# Redesigning a minibinder for a DUF2750 protein

The target is a DUF2750 domain-containing protein from Gammaproteobacteria: MTYKLNDKQFESIQKLADHERYDYFLKKVADWEEIWSLHSPEGWVELSSSDGEECLPIWPHPDFAKAWAVDDWSDCQPKAITLEVWLERWTPGLERDNTMLAVFPVDEEEGLVVAPSELKEAILGELEQG

The starting design is a 67-residue minibinder: MRRVKLKKINQSENTLKRKVKLPSGEKVIVKIRLWKPKDKWVLKIQIFDENDIYIASALHVITIPLN

Co-folded model of the target and the binder:
């Protein structure tokens, strides 16, 4: 189960700047130990960056992911990956694939992109904050 | 980290997905993608478990001769 997110919180978090959404993502993932992306019968949603990099979009909560999945993506559903599986399997796999991470995008035009190892270090740092 | 423009990749184009039973009896999902992001063809092979969780992958730059 994931944390509760009411409509007021949803709207205010969606309006944060990308770095603030990144910080929010880190805190929620450290607390709740799950990462959300979008999934369809064809598999996990993939994006490309203007730099030619493949990107996987990720969110701290399924409501944010579902809100992003409009129009041609309306048949996608949020799907969770536990933090343990993320760090053990996804991080090294995405690195082998040269796949980057678009953290908490709110529209299809821009995203904050990080490497999987960079995100892992940031999450581990958040977990170790005492 | 960098702020970049994003574009959705059409997943049904240039992608094959097939369930495979390994000799061990384990079932996996093999996802194969072939595309040309720049001036070279790239073949990407990803292996997922039955819950669509990452197991392994390989990425190759290949030459496709055209007549």
């Amino acid at each position: 189960m994931t944390y509760k997110l009411n409509d007021k919180q949803f709207e205010s978090i969606q309006k944060l700047a990308d770095h603030e959404r990144y910080d929010y993502f880190l805190k929620k993932v450290a607390d709740w130990e799950e990462i959300w992306s979008l999934h369809s019968p064809e598999g996990w949603v993939e994006l490309s960056s203007s730099d030619g990099e493949e990107c996987l979009p990720i969110w701290p909560h399924p409501d944010f992911a579902k809100a992003w999945a409009v129009d041609d993506w309306s048949d996608c559903q949020p799907k969770a990956i536990t933090l343990e599986v993320w760090l053990e399997r996804w991080t090294p796999g995405l690195e082998r694939d040269n796949t980057m991470l678009a953290v908490f995008p709110v529209d299809e035009e821009e995203g904050l992109v990080v490497a999987p190892s960079e995100l892992k270090e940031a999450i581990l740092g958040e977990l170790e904050q005492g | 980290m960098r702020r970049v423009k994003l574009k959705k990749i059409n997943q049904s184009e240039n992608t094959l997905k097939r369930k495979v039973k390994l000799p061990s009896g384990e079932k996996v999902i093999v996802k194969i993608r072939l595309w040309k992001p720049k001036d070279k063809w790239v073949l990407k092979i990803q292996i997922f478990d039955e819950n669509d969780i990452y197991i392994a992958s390989a990425l190759h730059v290949i030459t496709i001769p055209l007549n």

The site is largely acidic. The binder's first strand pairs with the target backbone around Ser48 and Gly111, its later strands face target Glu46, Glu54 and Asp97, and a loop reaches target Trp44 and Trp90. All structures and outcomes here are computed predictions, untested by experiment.

Each trial changes the current lead, the best binder so far.

## Trial 1: Asparagine in place of Ile53

What does asparagine in place of Ile53 do in the binder's loop?

Result: The predicted effect is positive, and the change is kept. Isoleucine only grazes target Val85, Arg89 and Trp90. Asparagine rests against that valine and hydrogen-bonds to the tryptophan, with a backbone hydrogen bond to the arginine. Its amide probably helps seat the loop.

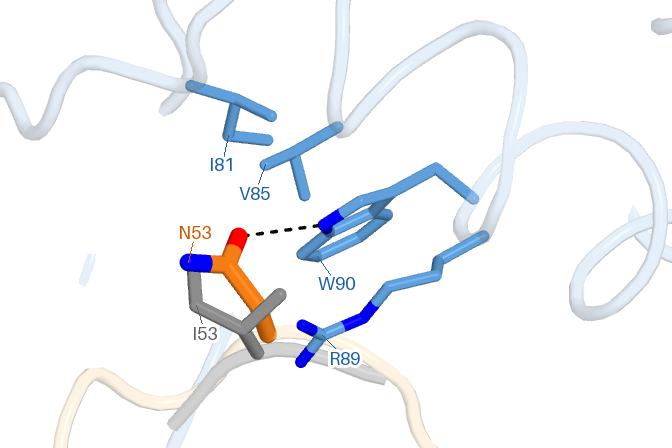
Asparagine (orange) in place of Ile53 (gray), with target Val85, Arg89 and Trp90 in blue. Only one of the repeated predictions is pictured each time, with dashes for its possible hydrogen bonds; the text goes by what most predictions agree on, which may be fewer bonds.

## Trial 2: Tyrosine in place of Trp35

How does the third strand take tyrosine in place of Trp35?

Result: This is a better predicted binder and becomes the current lead. Both rings lie against target Glu54, but tyrosine also hydrogen-bonds to it, plausibly because its hydroxyl is well placed for the carboxylate. Elsewhere, binder Asp52 gains a salt bridge to target Lys79.

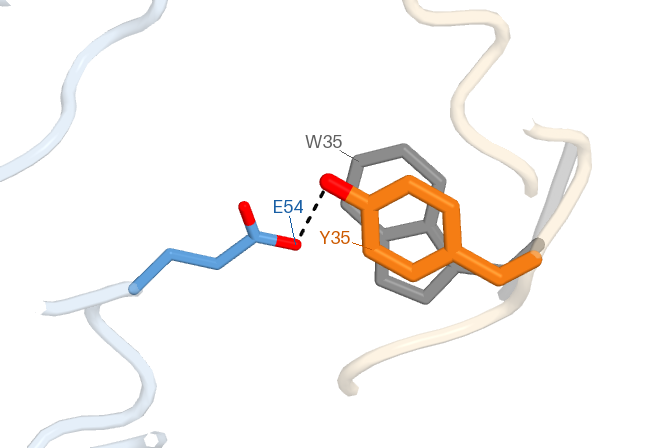
Tyrosine in place of Trp35, beside target Glu54.

## Trial 3: Tyrosine in place of Lys8, histidine in place of Gln46

What follows from tyrosine in place of Lys8 and histidine in place of Gln46, on the first and fourth strands?

Result: The predicted effect is strongly negative. Tyrosine still meets target Trp73 but loses lysine's hydrogen bond to the backbone of target Asp72. Histidine preserves glutamine's bond to target Asp97. Suspicion falls on position 8, though neither change is tested alone.

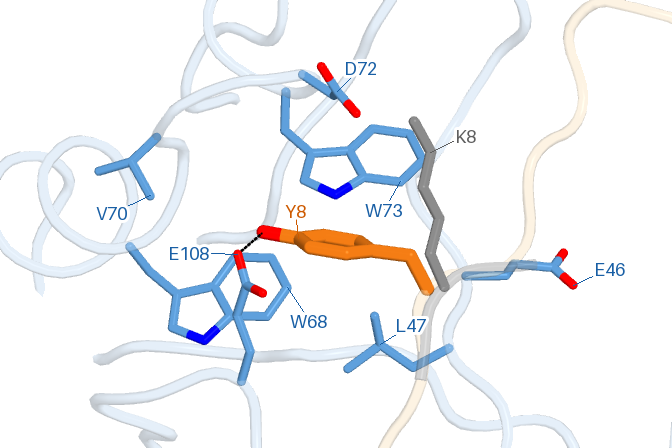
Tyrosine in place of Lys8, near target Asp72 and Trp73.

## Trial 4: Valine in place of Leu6, lysine in place of Tyr54

What about valine in place of Leu6 on the first strand, with lysine in place of Tyr54 in the loop?

Result: The pair makes a much poorer predicted binder. The shorter valine touches target Leu47 and Ser49 but gives up target Glu110, Gly111 and a backbone bond to Glu109. Lysine trades tyrosine's hydrogen bond to target Asp97 for a salt bridge and no longer packs against target Arg89. Reduced packing at either site could be responsible.

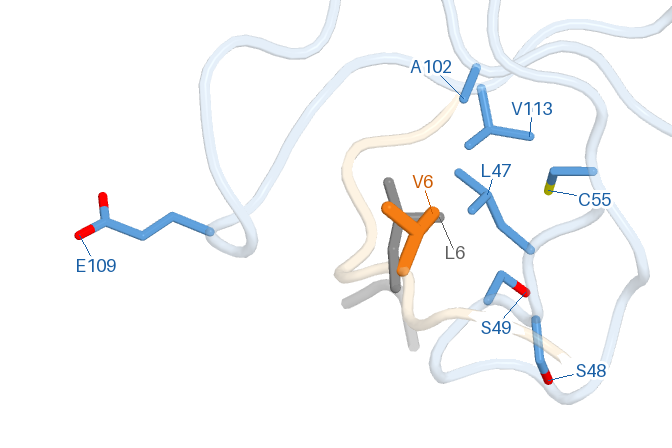
Valine in place of Leu6, near target Leu47, Ser49 and Glu109.

## Trial 5: Arginine in place of Gln46, glutamate in place of Asp52

How does the binder fare with arginine in place of Gln46 and glutamate in place of Asp52?

Result: The predicted effect is positive, and both changes carry forward. Where glutamine hydrogen-bonds to target Asp97, arginine leans on it and forms salt bridges with target Glu46 and Glu54. In the loop, glutamate adds a hydrogen bond to target His39 but loses the salt bridge to target Lys79. Matching the acidic patch plausibly helps, but the credit cannot be divided.

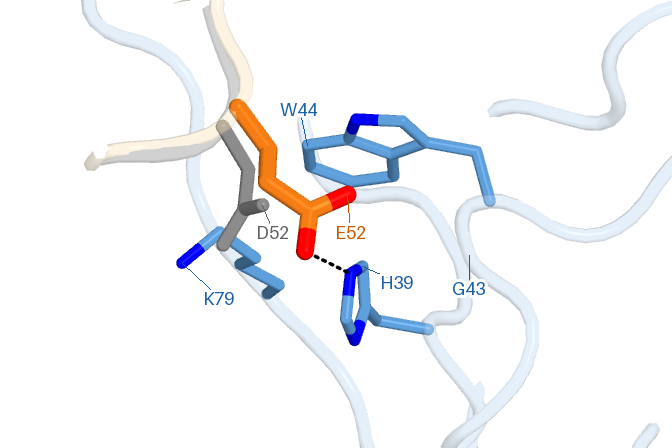
Glutamate in place of Asp52, with target His39, Trp44 and Lys79.

## Trial 6: Proline in place of Ser57

What happens on the fifth strand with proline in place of Ser57?

Result: The design is a far poorer predicted binder. Serine hydrogen-bonds to the backbone of target Gly93 and touches target Asp97, whereas proline meets only target Arg96. Proline has neither a hydroxyl nor a backbone NH to donate, and its ring may distort the strand.

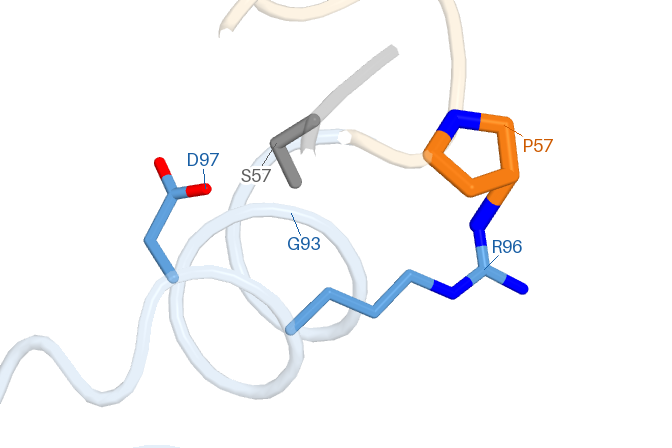
Proline in place of Ser57, near target Gly93, Arg96 and Asp97.

## Trial 7: Proline in place of Ala56

One residue earlier, what does proline in place of Ala56 do?

Result: It has a large negative predicted effect. Alanine has no lasting target contact, while proline reaches target Arg89 and Pro92. However, binder Ser57 loses its hold on target Gly93 and Asp97, suggesting that the new contact comes at the cost of strand geometry.

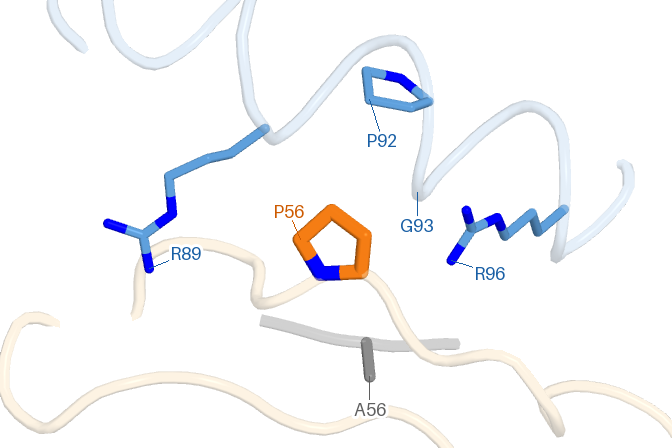
Proline in place of Ala56, near target Arg89 and Pro92.

## Trial 8: Leucine in place of Val4 and Phe48

What comes of leucine in place of both Val4 and Phe48, on the first and fourth strands?

Result: A better predicted binder emerges and takes over as the current lead. Binder Leu4 keeps valine's contacts with target Ser49, Gly111 and Val113 and also reaches target Asp51. Binder Leu48 gives up phenylalanine's contact with target Trp44. Binder Arg46 gains bonds to target Asp97 and Thr99, so the benefit may be partly indirect, and either change could contribute.

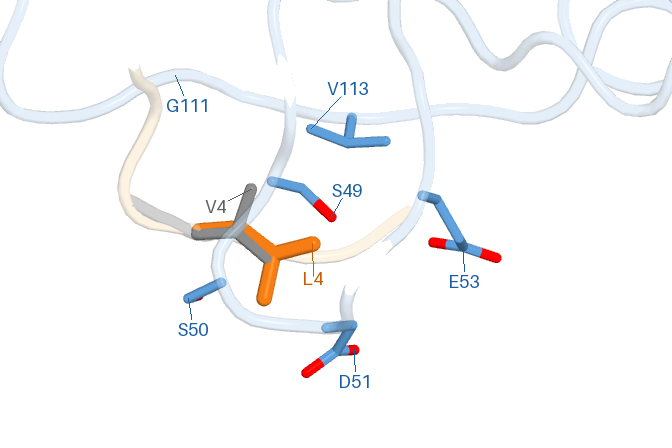
Leucine in place of Val4, among target Ser49, Asp51 and Val113.

## Trial 9: Glycine in place of Met1, phenylalanine in place of Gln11

How do glycine in place of Met1 and phenylalanine in place of Gln11, both outside the strands, play out?

Result: Predicted binding is about the same, and the current lead stays. Glycine gives up methionine's packing against target Tyr22, Leu112 and Val114. Phenylalanine swaps a hydrogen bond to the backbone of target Trp44 for contact with target Glu46. These effects may be small or may cancel.

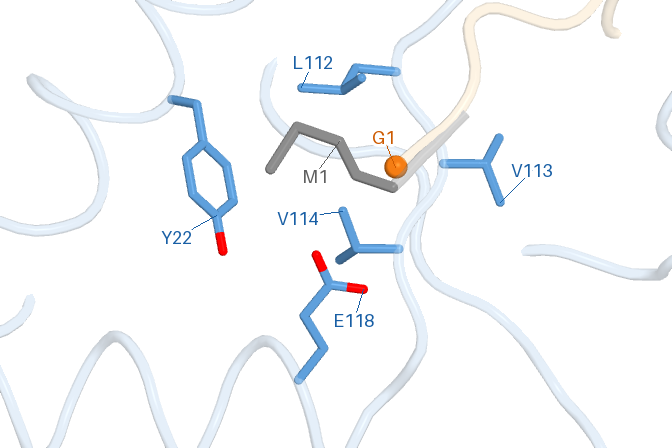
Glycine in place of Met1, near target Tyr22, Leu112 and Val114.

## Trial 10: Serine in place of Gln11, proline in place of Ser57

What if serine in place of Gln11 accompanies proline in place of Ser57?

Result: The predicted effect is sharply negative. Binder Ser11 loses the bond to target Trp44, although binder Asn10 picks one up. Proline loses serine's contacts with target Gly93, Arg96 and Asp97 and, given trial 6, is the likelier cause.

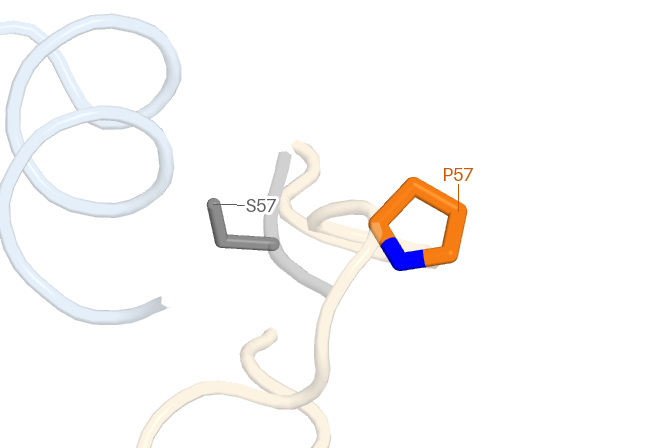
Proline in place of Ser57, with the old binder laid onto the new pose and no target residue near enough to draw.

## Trial 11: Proline in place of Ser57

How does the current lead respond to proline in place of Ser57 alone?

Result: Again the variant is a much poorer predicted binder. Proline merely brushes target Arg96, and serine's hydrogen bonds vanish. Binder Asn53 also loses its bond to target Arg89, and binder Leu59 leaves target Asp97, hinting that the disturbance spreads.

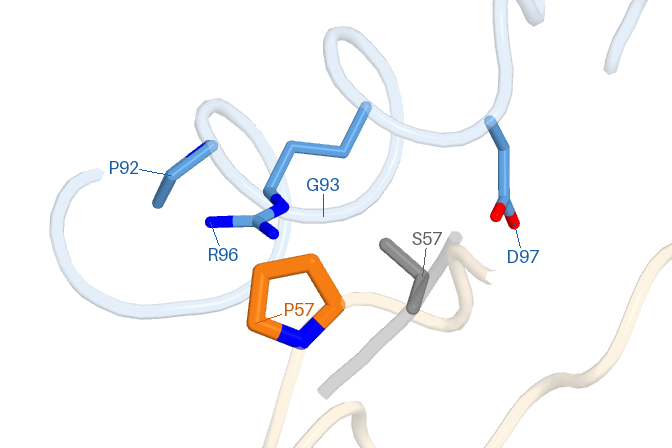
Proline in place of Ser57, with target Gly93, Arg96 and Asp97.

## Trial 12: Alanine in place of Leu4, phenylalanine in place of Asn53

Where do alanine in place of Leu4 and phenylalanine in place of Asn53 take the design?

Result: The predicted effect is roughly neutral, and neither is kept. Alanine retains the backbone bond to target Gly111 but sheds leucine's packing. Phenylalanine loses the hydrogen bond to target Trp90 while nestling among target Trp44, Ile81, Val85 and Trp90. One site's gain may offset the other's loss.

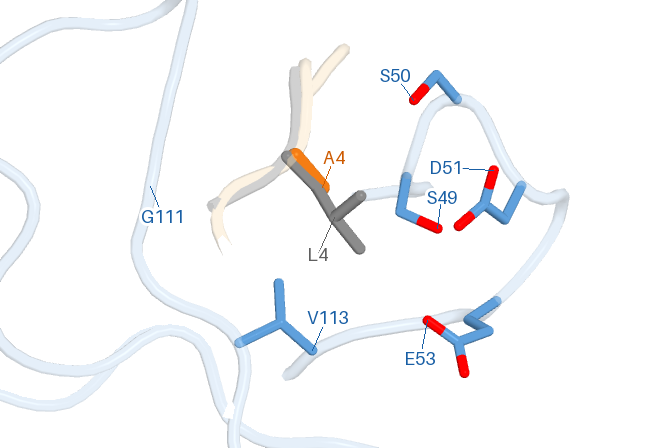
Alanine in place of Leu4, near target Ser49, Gly111 and Val113.

## Trial 13: Glutamate in place of Lys8, threonine in place of Pro37

What is the effect of glutamate in place of Lys8 with threonine in place of Pro37?

Result: Together they give a far poorer predicted binder. Glutamate still touches target Trp73, but sets a negative charge beside target Asp72, whose backbone lysine had bonded. Binder Leu4 also loses its backbone bond to target Gly111. Loop position 37 has little target contact either way, so repulsion is a plausible cause, though removing proline may matter too.

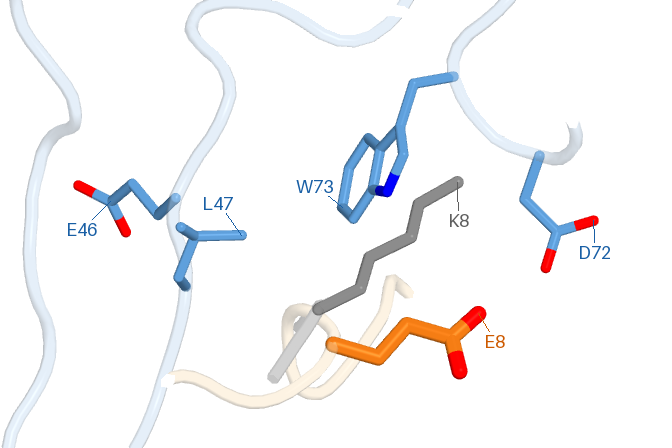
Glutamate in place of Lys8, beside target Asp72 and Trp73.

## Trial 14: Arginine in place of Gln11

What does arginine in place of Gln11 bring?

Result: Predicted binding hardly moves, so glutamine remains. Arginine exchanges the bond to the backbone of target Trp44 for contact with target Trp73 and a salt bridge to target Asp75, apparently an even trade.

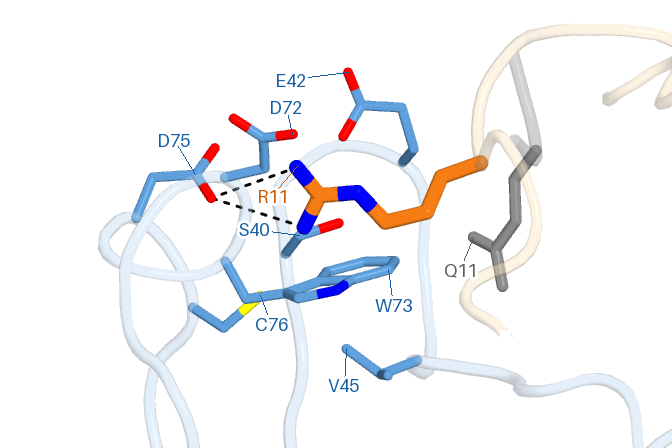
Arginine in place of Gln11, near target Trp73 and Asp75.

## Trial 15: Glutamate in place of Asn51, valine in place of Glu52

How does the loop handle glutamate in place of Asn51 and valine in place of Glu52?

Result: This is a comparable predicted binder, and the current lead stands. Position 51 loses its backbone hydrogen bond to target Lys79. Valine drops the hydrogen bond to target His39 but sits against target His39, Trp44 and Lys79 and keeps the backbone bond to that tryptophan, which may suffice.

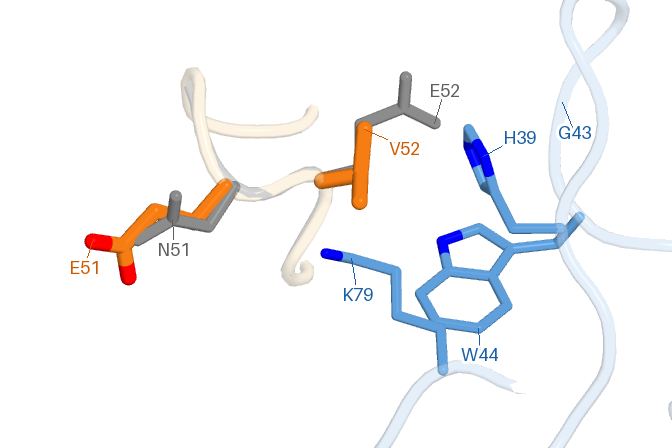
Valine in place of Glu52 and glutamate in place of Asn51, with target His39, Trp44 and Lys79.

## Trial 16: Aspartate in place of Tyr54

What happens with aspartate in place of Tyr54?

Result: The predicted effect is strongly negative. Tyrosine lies against target Arg89, Trp90, Gly93 and Leu94 and hydrogen-bonds to target Asp97. The variant cannot be placed reliably on the target, so its contacts are unknown. Lost ring packing and repulsion from target Asp97 are reasonable guesses.

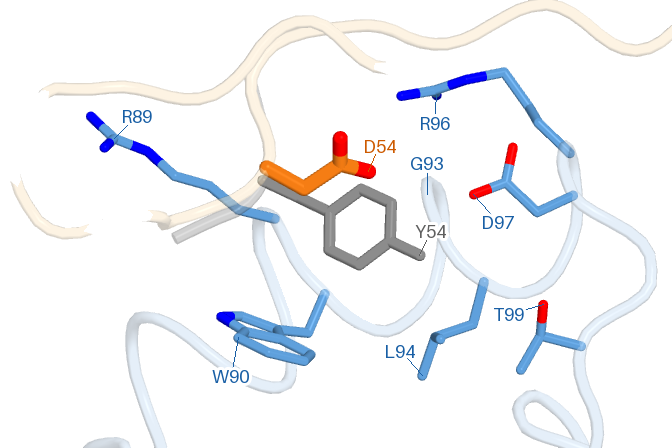
Aspartate in place of Tyr54, with target Trp90, Gly93, Leu94 and Asp97.

## What this target wants

The best design comes from trial 8 and is a far better predicted binder than the start. It carries Leu4, Tyr35, Arg46, Leu48, Glu52 and Asn53, and its interface is modelled with confidence.

Final sequence: MRRLKLKKINQSENTLKRKVKLPSGEKVIVKIRLYKPKDKWVLKIRILDENENYIASALHVITIPLN

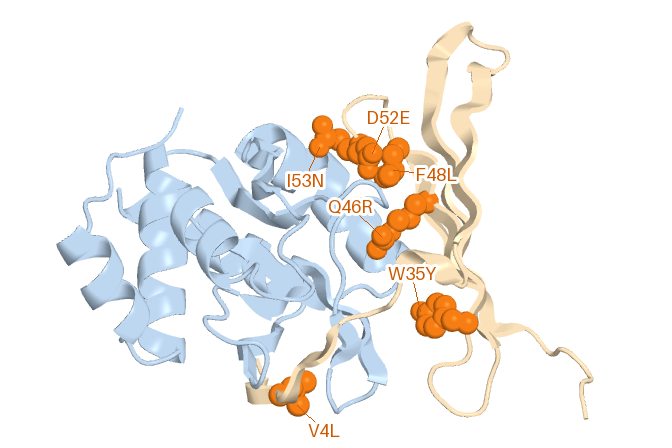
The final complex, with the target pale blue, the binder pale orange and the changed side chains as orange spheres.

The predictions favor a first strand paired with the target backbone, with leucines at binder positions 4 and 6 for packing and lysine at 8 beside target Asp72. Facing target Glu46, Glu54 and Asp97, they favor hydrogen-bond donors and positive charge, supplied by binder Tyr35 and Arg46. Along the target helix around Gly93, they favor tyrosine at binder position 54, serine at 57 and asparagine over isoleucine at 53.

Binder position 11 appears tolerant, as do 1, 51 and 52 on the weaker evidence of paired changes. The predictions argue against proline at 56 or 57 and aspartate at 54 and, less certainly, against shortening Leu6 or replacing Lys8.